Researcher: This site on the copper-binding lipoprotein NosL mixes exposed hydrophobic side chains with charged ones. How does a nanobody cover the former while satisfying the latter?

Target sequence: MRRLRLALALATVLLAAACGSGSGPEAPPPPPQAVTAESVGHYCGMTLNEHNGPKGQLFLTGRAAPVWFSSIKQVFAYTLLPEEPKTISAIYVNDMSTAGPDGAPDPAAWIDARQAVYVIEGRFIGGMGAEDAMPFSQRADAESFAQTHGGRVVSFADVPEAYVFAQ

Starting nanobody: QVQLQESGGGLVQAGGSLRLSCAASGTTFSILYMGWYRQAPGKEREFVATILGNGRTDYADSVKGRFTISRDNAKNTVYLQMNSLKPEDTAVYYCAVLANSPDLSLYWGQGTQVTVSS

This is the structural model for those sequences.
């Protein structure tokens, strides 16, 4: 009977949820959240909807609300500055591999910042009115972007501190 | 375009005190926070202290209780009061300013030498 099978599936899901929400003893990282009118950039102090280009969000361990960033360089700056908290559970950036004909990324497309590749040192202007690091889920898309706009493709770990803080 | 002018370095005996100053100026910027870093011979540049616009401070463990950071917002000036100085505090001290100009940038002073004799 279809209704009885759905009831068993629901009970199985409830038992799995009751046993925990992640693998092992640690909780899974929080999922990315949608940008809202209350999403204010940590460094710029303005709403994210006032800025063009890819955004960032970062979760501190034990905090439900993310820290928001209006540019990708600001995400890196947060991770590099010694005065910022270091207990980070997740970092997400908009995926420029989702950019449509208008060149804007899907605002709902978030990727793990540490798994993305970045076009840096190019000629393109980001959301803060300055050159910014452009994150991609697909290396081929990043390389195509660099051919058009200049710059070079690097991993998260290879983004230089000098680049992040230079104008 | 932020310009930083440091002053107050010099030679001092161990146990002595110095007060460093750094004034920020320029045509277009907003300051998020100001701070001090230092670089000893043969070592990497290391964090010393910061002060945010709201007055919150943070210090490296090696200077807590001996150094005090403060700022004068009207003058865009940051100060580092260094007490109970030790020979291991010998370094070039750099003023650092994190500012939007137009995106986030970290600006550096040219540095001021602090030498603590034993």
């Amino acid at each position: 009977m279809r209704r009885l099978r759905l009831a068993l599936a629901l009970a199985t899901v409830l038992l799995a949820a009751a046993c925990g929400s992640g693998s092992g003893p640690e909780a899974p990282p929080p999922p990315p959240q949608a940008v809202t009118a209350e999403s204010v950039g940590h460094y710029c102090g303005m709403t994210l909807n006032e800025h063009n280009g890819p955004k960032g969000q970062l979760f501190l361990t034990g905090r439900a609300a993310p820290v928001w960033f209006s540019s990708i360089k600001q995400v890196f700056a947060y991770t590099l500055l010694p005065e910022e908290p270091k207990t980070i559970s997740a970092i997400y950036v908009n995926d420029m591999s989702t950019a449509g004909p208008d060149g804007a990324p899907d605002p709902a497309a978030w990727i793990d910042a540490r798994q993305a590749v970045y076009v840096i040192e190019g000629r393109f202007i980001g959301g803060m009115g300055a050159e910014d690091a452009m994150p991609f889920s697909q290396r081929a898309d990043a390389e195509s972007f660099a051919q058009t706009h200049g710059g070079r493709v690097v991993s998260f770990a290879d983004v230089p501190e000098a680049y992040v803080f230079a104008q | 375009q932020v310009q930083l002018q440091e002053s107050g370095g010099g030679l001092v005996q161990a146990g002595g005190s110095l007060r460093l100053s750094c004034a920020a100026s320029g045509t277009t910027f907003s300051i998020l926070y100001m701070g001090w870093y230092r670089q000893a011979p043969g070592k990497e540049r290391e964090f010393v202290a910061t002060i945010l616009g709201n007055g919150r401070t943070d210090y490296a463990d090696s200077v807590k209780g001996r150094f005090t950071i403060s700022r004068d917002n009207a003058k865009n000036t940051v100060y580092l009061q260094m007490n109970s100085l030790k020979p291991e505090d010998t370094a070039v001290y750099y003023c650092a300013v994190l500012a939007n100009s137009p995106d986030l940038s970290l600006y550096w002073g040219q540095g001021t030498q602090v030498t603590v004799s034993s």

Modeller: The structures and every verdict on binding here are computed, not measured. Numbering is sequential along each chain, not by antibody convention. Initially, binder leucines meet target Y43 and F165, while CDR2 and framework residues lie against target P82 and E83.

Researcher: Is S30I/D58N a gain or a loss for binding?

Modeller: A predicted gain, so it becomes the parent sequence. In CDR2, D58 sits against target E83, whereas N58 hydrogen-bonds to its backbone, plausibly also relieving charge repulsion. Position 30 in CDR1 makes no steady contact either way. Binder N100 also gains contact with target M128, and binder L104 a backbone hydrogen bond with target A166.

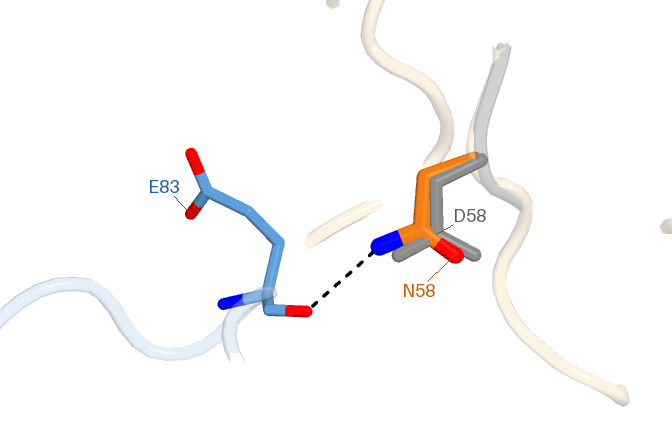
D58N near target E83, with the old binder overlaid on the new pose: old side chain gray, new orange, target blue. Dashes in these pictures mark polar contacts in a single prediction; the description keeps to bonds found in a majority of the models.

Researcher: Would L32A/L52I/P102E make the binder better?

Modeller: Probably not; it looks far worse, with no reliable pose. L32 in CDR1 covers target Y43 and C44, and alanine may be too short for that. Binder L52 and P102 only graze the target, but their mutations could contribute.

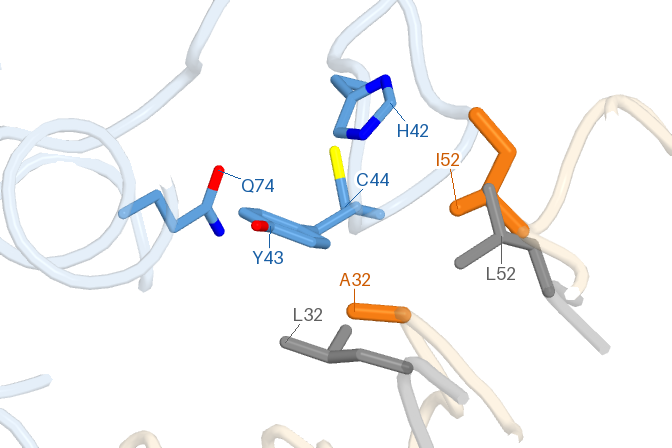
L32A and L52I beside target H42, Y43 and C44.

Researcher: Does N58K/L98I/S105L do anything to binding?

Modeller: Yes, it is predicted to weaken it greatly, leaving the pose uncertain. Lysine might complement target E83, but it replaces the hydrogen-bonding asparagine. In CDR3, isoleucine's earlier branching may spoil L98's fit against target Y43 and F165, while S105 only brushes target A166.

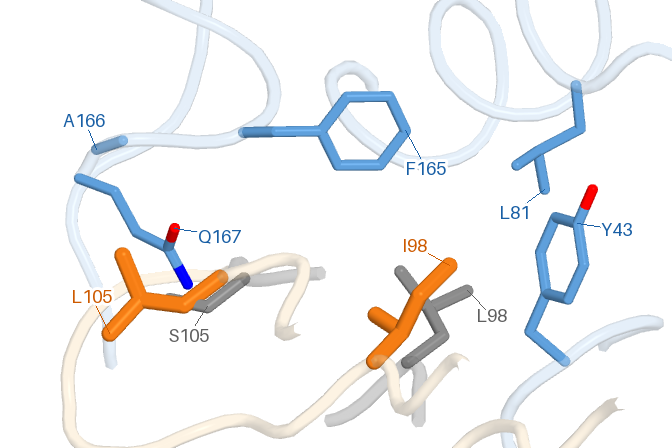
L98I and S105L near target Y43, F165 and A166.

Researcher: Could T50S/R56Y/L98S weaken the interaction?

Modeller: Yes, likely by a lot; no dependable pose emerges. Serine removes most of L98's hydrocarbon and the methyl of T50, which lies against target E83 in CDR2. Lost packing is a plausible cause, though R56, skimming target H42, changes too.

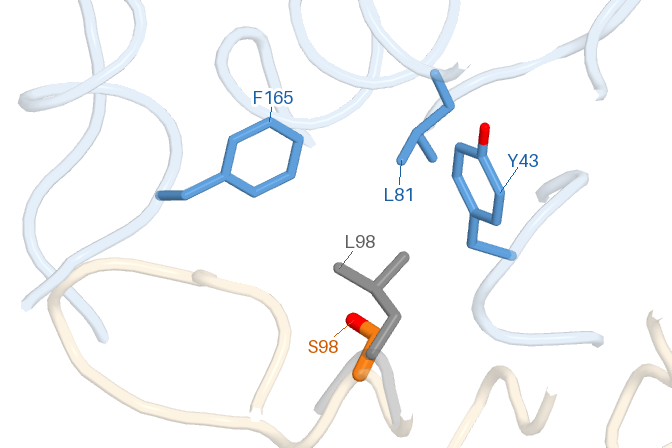
L98S overlaid on the earlier pose, near target Y43, L81 and F165.

Researcher: Does Y33N/R56S/L106M lose affinity?

Modeller: Yes, the predicted loss is large, with no trustworthy pose. Y33 in CDR1 touches target Y43 and L81 and hydrogen-bonds to target E83, while L106 in CDR3 rests on target F165. A small amide and a flexible methionine may cover these poorly, but neither is separated from R56S.

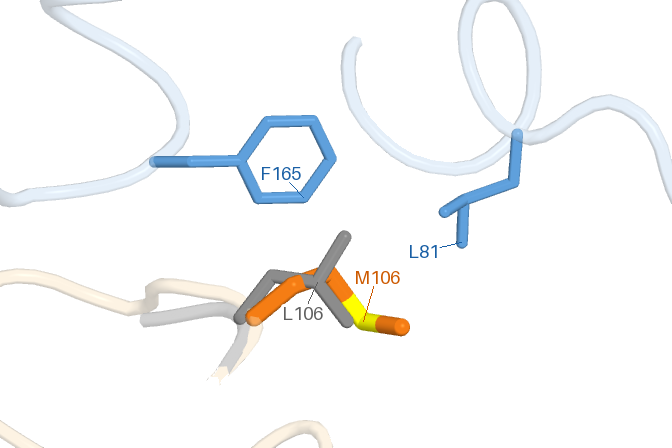
L106M overlaid on the earlier pose, near target L81 and F165.

Researcher: Predict the consequence of L32K/N58R/L98N for target engagement.

Modeller: Probably far weaker engagement, without a settled pose. Both leucines touching target Y43 become polar, and burying such groups costs hydration. Arginine also replaces the amide that bonds to target E83.

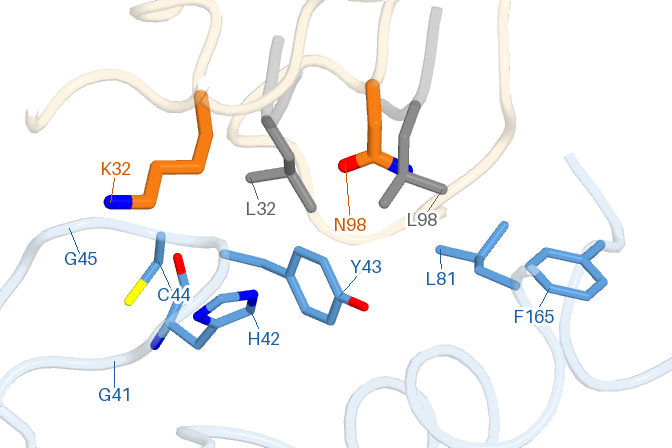
L32K and L98N around target Y43, C44 and F165.

Researcher: Is N58Y/P102M a gain or a loss?

Modeller: Seemingly a large loss, with placement unresolved. Tyrosine may not reproduce N58's bond to the target E83 backbone. P102 hardly reaches target A130, but removing proline could loosen CDR3.

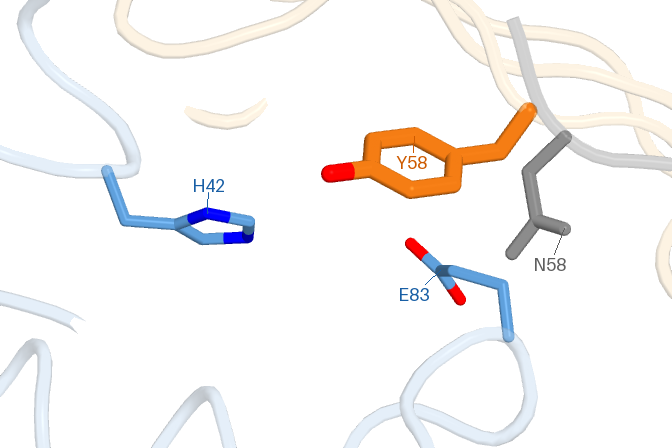
N58Y near target H42 and E83.

Researcher: Would L32Y/L104I/S105F improve the binder?

Modeller: Probably not; it looks much worse and has no convincing pose. L104 leans on target K73 and bonds to the target A166 backbone. Branching there, or a ring at 105, could disturb this pairing. Tyrosine also adds bulk against target Y43, and this round cannot separate these effects.

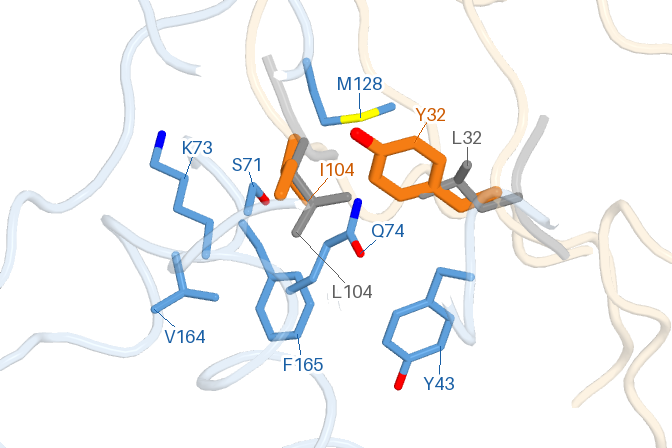
L104I and L32Y near target Y43, K73 and F165.

Researcher: Does L32K/L52F affect binding?

Modeller: Yes, it should weaken it sharply; the pose is unreliable. Lysine again puts charge against target Y43 and C44, and phenylalanine might crowd target H42 and Y43, which L52 in CDR2 only skims.

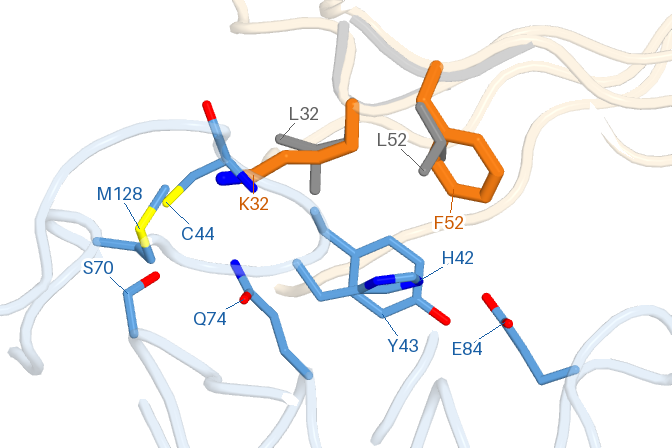
L52F and L32K overlaid on the earlier pose, near target H42, Y43 and C44.

Researcher: Could S105W/L106S/Y107F weaken the interaction?

Modeller: Yes, likely severely, with no credible pose. Serine would leave target F165 less covered than L106 does, and tryptophan may be too large beside target A166. Binder Y107 has no lasting target contact.

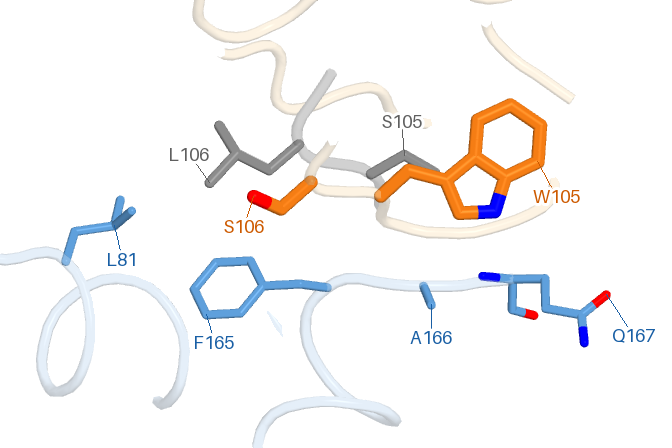
L106S and S105W near target F165 and A166.

Researcher: Does L32Y/Y33L lose affinity?

Modeller: No, it gains predicted affinity and becomes the parent sequence. Y32 keeps the contacts with target Y43 and C44. L33 only grazes target Y43 and E83, giving up tyrosine's hydrogen bond and its contact with target L81. Binder L52 now settles against target Y43, and binder N100 trades packing for a hydrogen bond to the target M128 backbone. Perhaps shrinking 33 lets the loops reseat. Evidently L32Y can be accommodated, despite the earlier result.

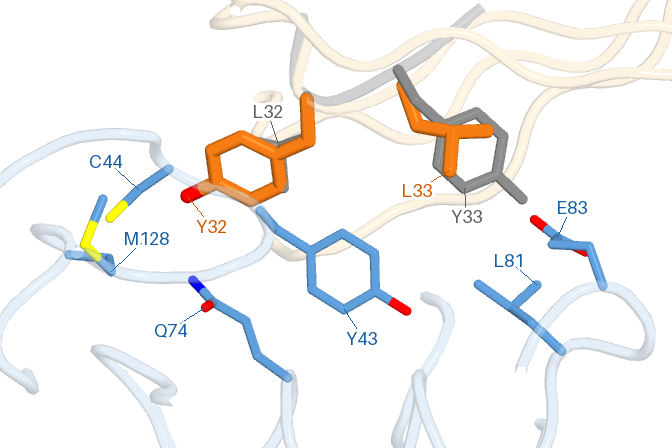
L32Y and Y33L beside target Y43, C44, L81 and E83.

Researcher: What does Y32W/Y107T do to engagement?

Modeller: It probably becomes far weaker, with no secure pose. Tryptophan may overfill the space by target Y43 and C44. Position 107 lacks steady target contact, though threonine could alter support for CDR3.

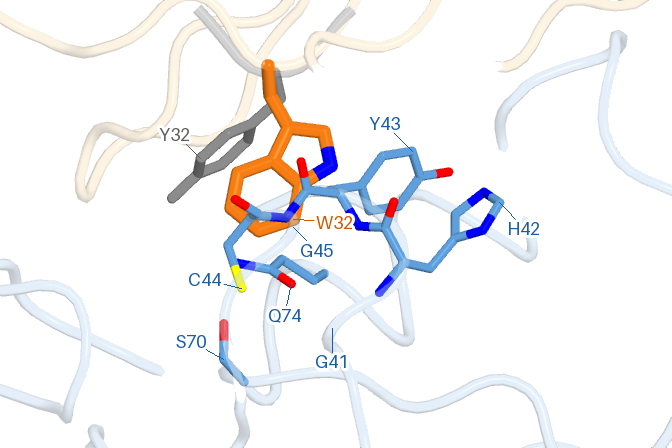
Y32W overlaid on the earlier pose, near target Y43 and C44.

Researcher: Is Y32L/S101Y/D103S a gain or a loss?

Modeller: Seemingly a gain, and the new parent sequence. The restored L32 contacts target Y43 and M128 rather than Y43 and C44. In CDR3, position 101 goes from no steady contact to brushing target G129. D103 lies against target A166, whereas S103 hydrogen-bonds to target E131, a partner an aspartate would tend to repel. Binder I30, F47 and L52 gain contacts with target M128, P82 and H42, respectively. No mutation earns the credit alone.

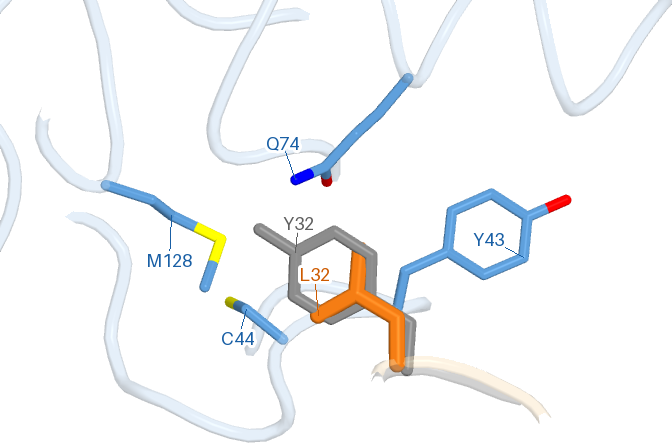
Y32L near target Y43, C44 and M128.

Researcher: Would T50A/R56W/N58G make the binder better?

Modeller: Probably not; it looks far worse. R56 loses a hydrogen bond to target H42, and N58 its bond to the target E83 backbone. A50 and W56 merely skim that glutamate, and G58 makes no steady contact. A new bond from binder N54 to the target H42 backbone apparently cannot compensate.

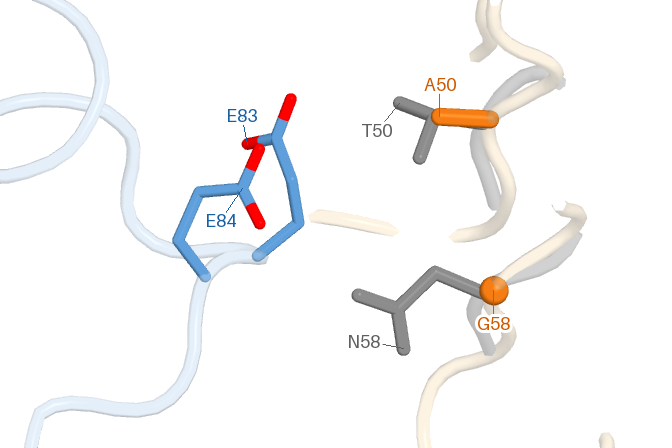
T50A and N58G near target E83 and E84.

Researcher: Does L32G/T50D change binding?

Modeller: Yes, it is expected to weaken it greatly, leaving no clear pose. Glycine removes the side chain covering target Y43 and M128, and aspartate brings like charge toward target E83. Either could be responsible.

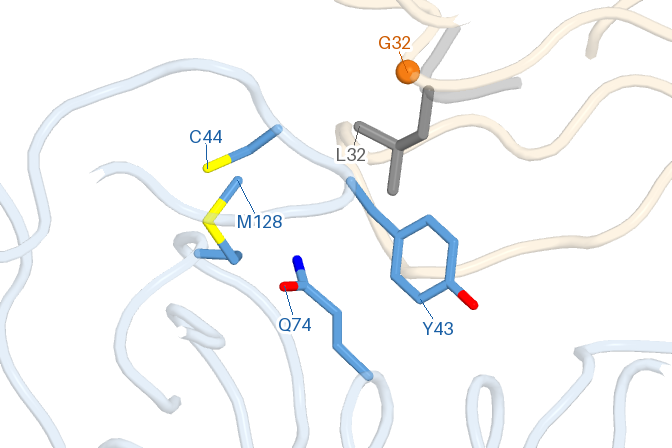
L32G near target Y43 and M128.

Researcher: Which design comes out best?

Modeller: The one carrying S30I/Y33L/D58N/S101Y/D103S, predicted to be far better than the start, with a confidently modelled interface.

Best design: QVQLQESGGGLVQAGGSLRLSCAASGTTFIILLMGWYRQAPGKEREFVATILGNGRTNYADSVKGRFTISRDNAKNTVYLQMNSLKPEDTAVYYCAVLANYPSLSLYWGQGTQVTVSS

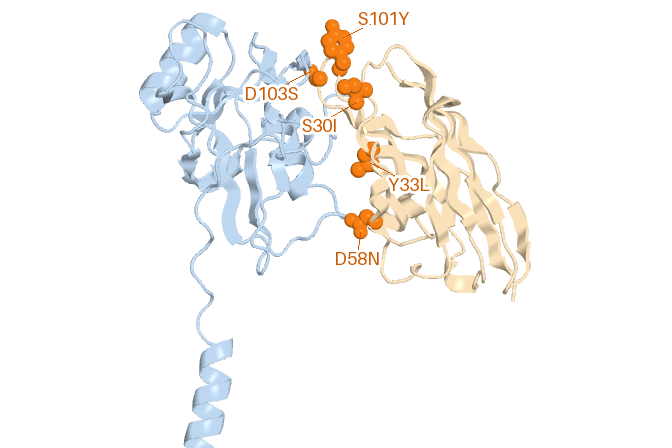
The final complex, target pale blue and binder pale orange, with side chains differing from the start as orange spheres.

Researcher: What does this target want from a binder?

Modeller: The predictions favor hydrophobic cover for target Y43, M128 and F165, supplied by binder I30, L32, L52, L98 and L106; tyrosine also serves at 32. Framework Y37 and F47 cover target P82.

Near the target's glutamates, they favor neutral polar groups: binder Y37, T50 and N58 at E83, and S103 at E131. Binder R56 bonds to target H42, while CDR3 hydrogen-bonds to target E131 and A166 through the backbone, with L104 against target K73.

They disfavor variants with tiny or polar replacements for the contact leucines, tryptophan at 32, bulk at 105, loss of the amide at 58, or acid facing target E83. Since mutations always come in groups here, each of these preferences is an inference.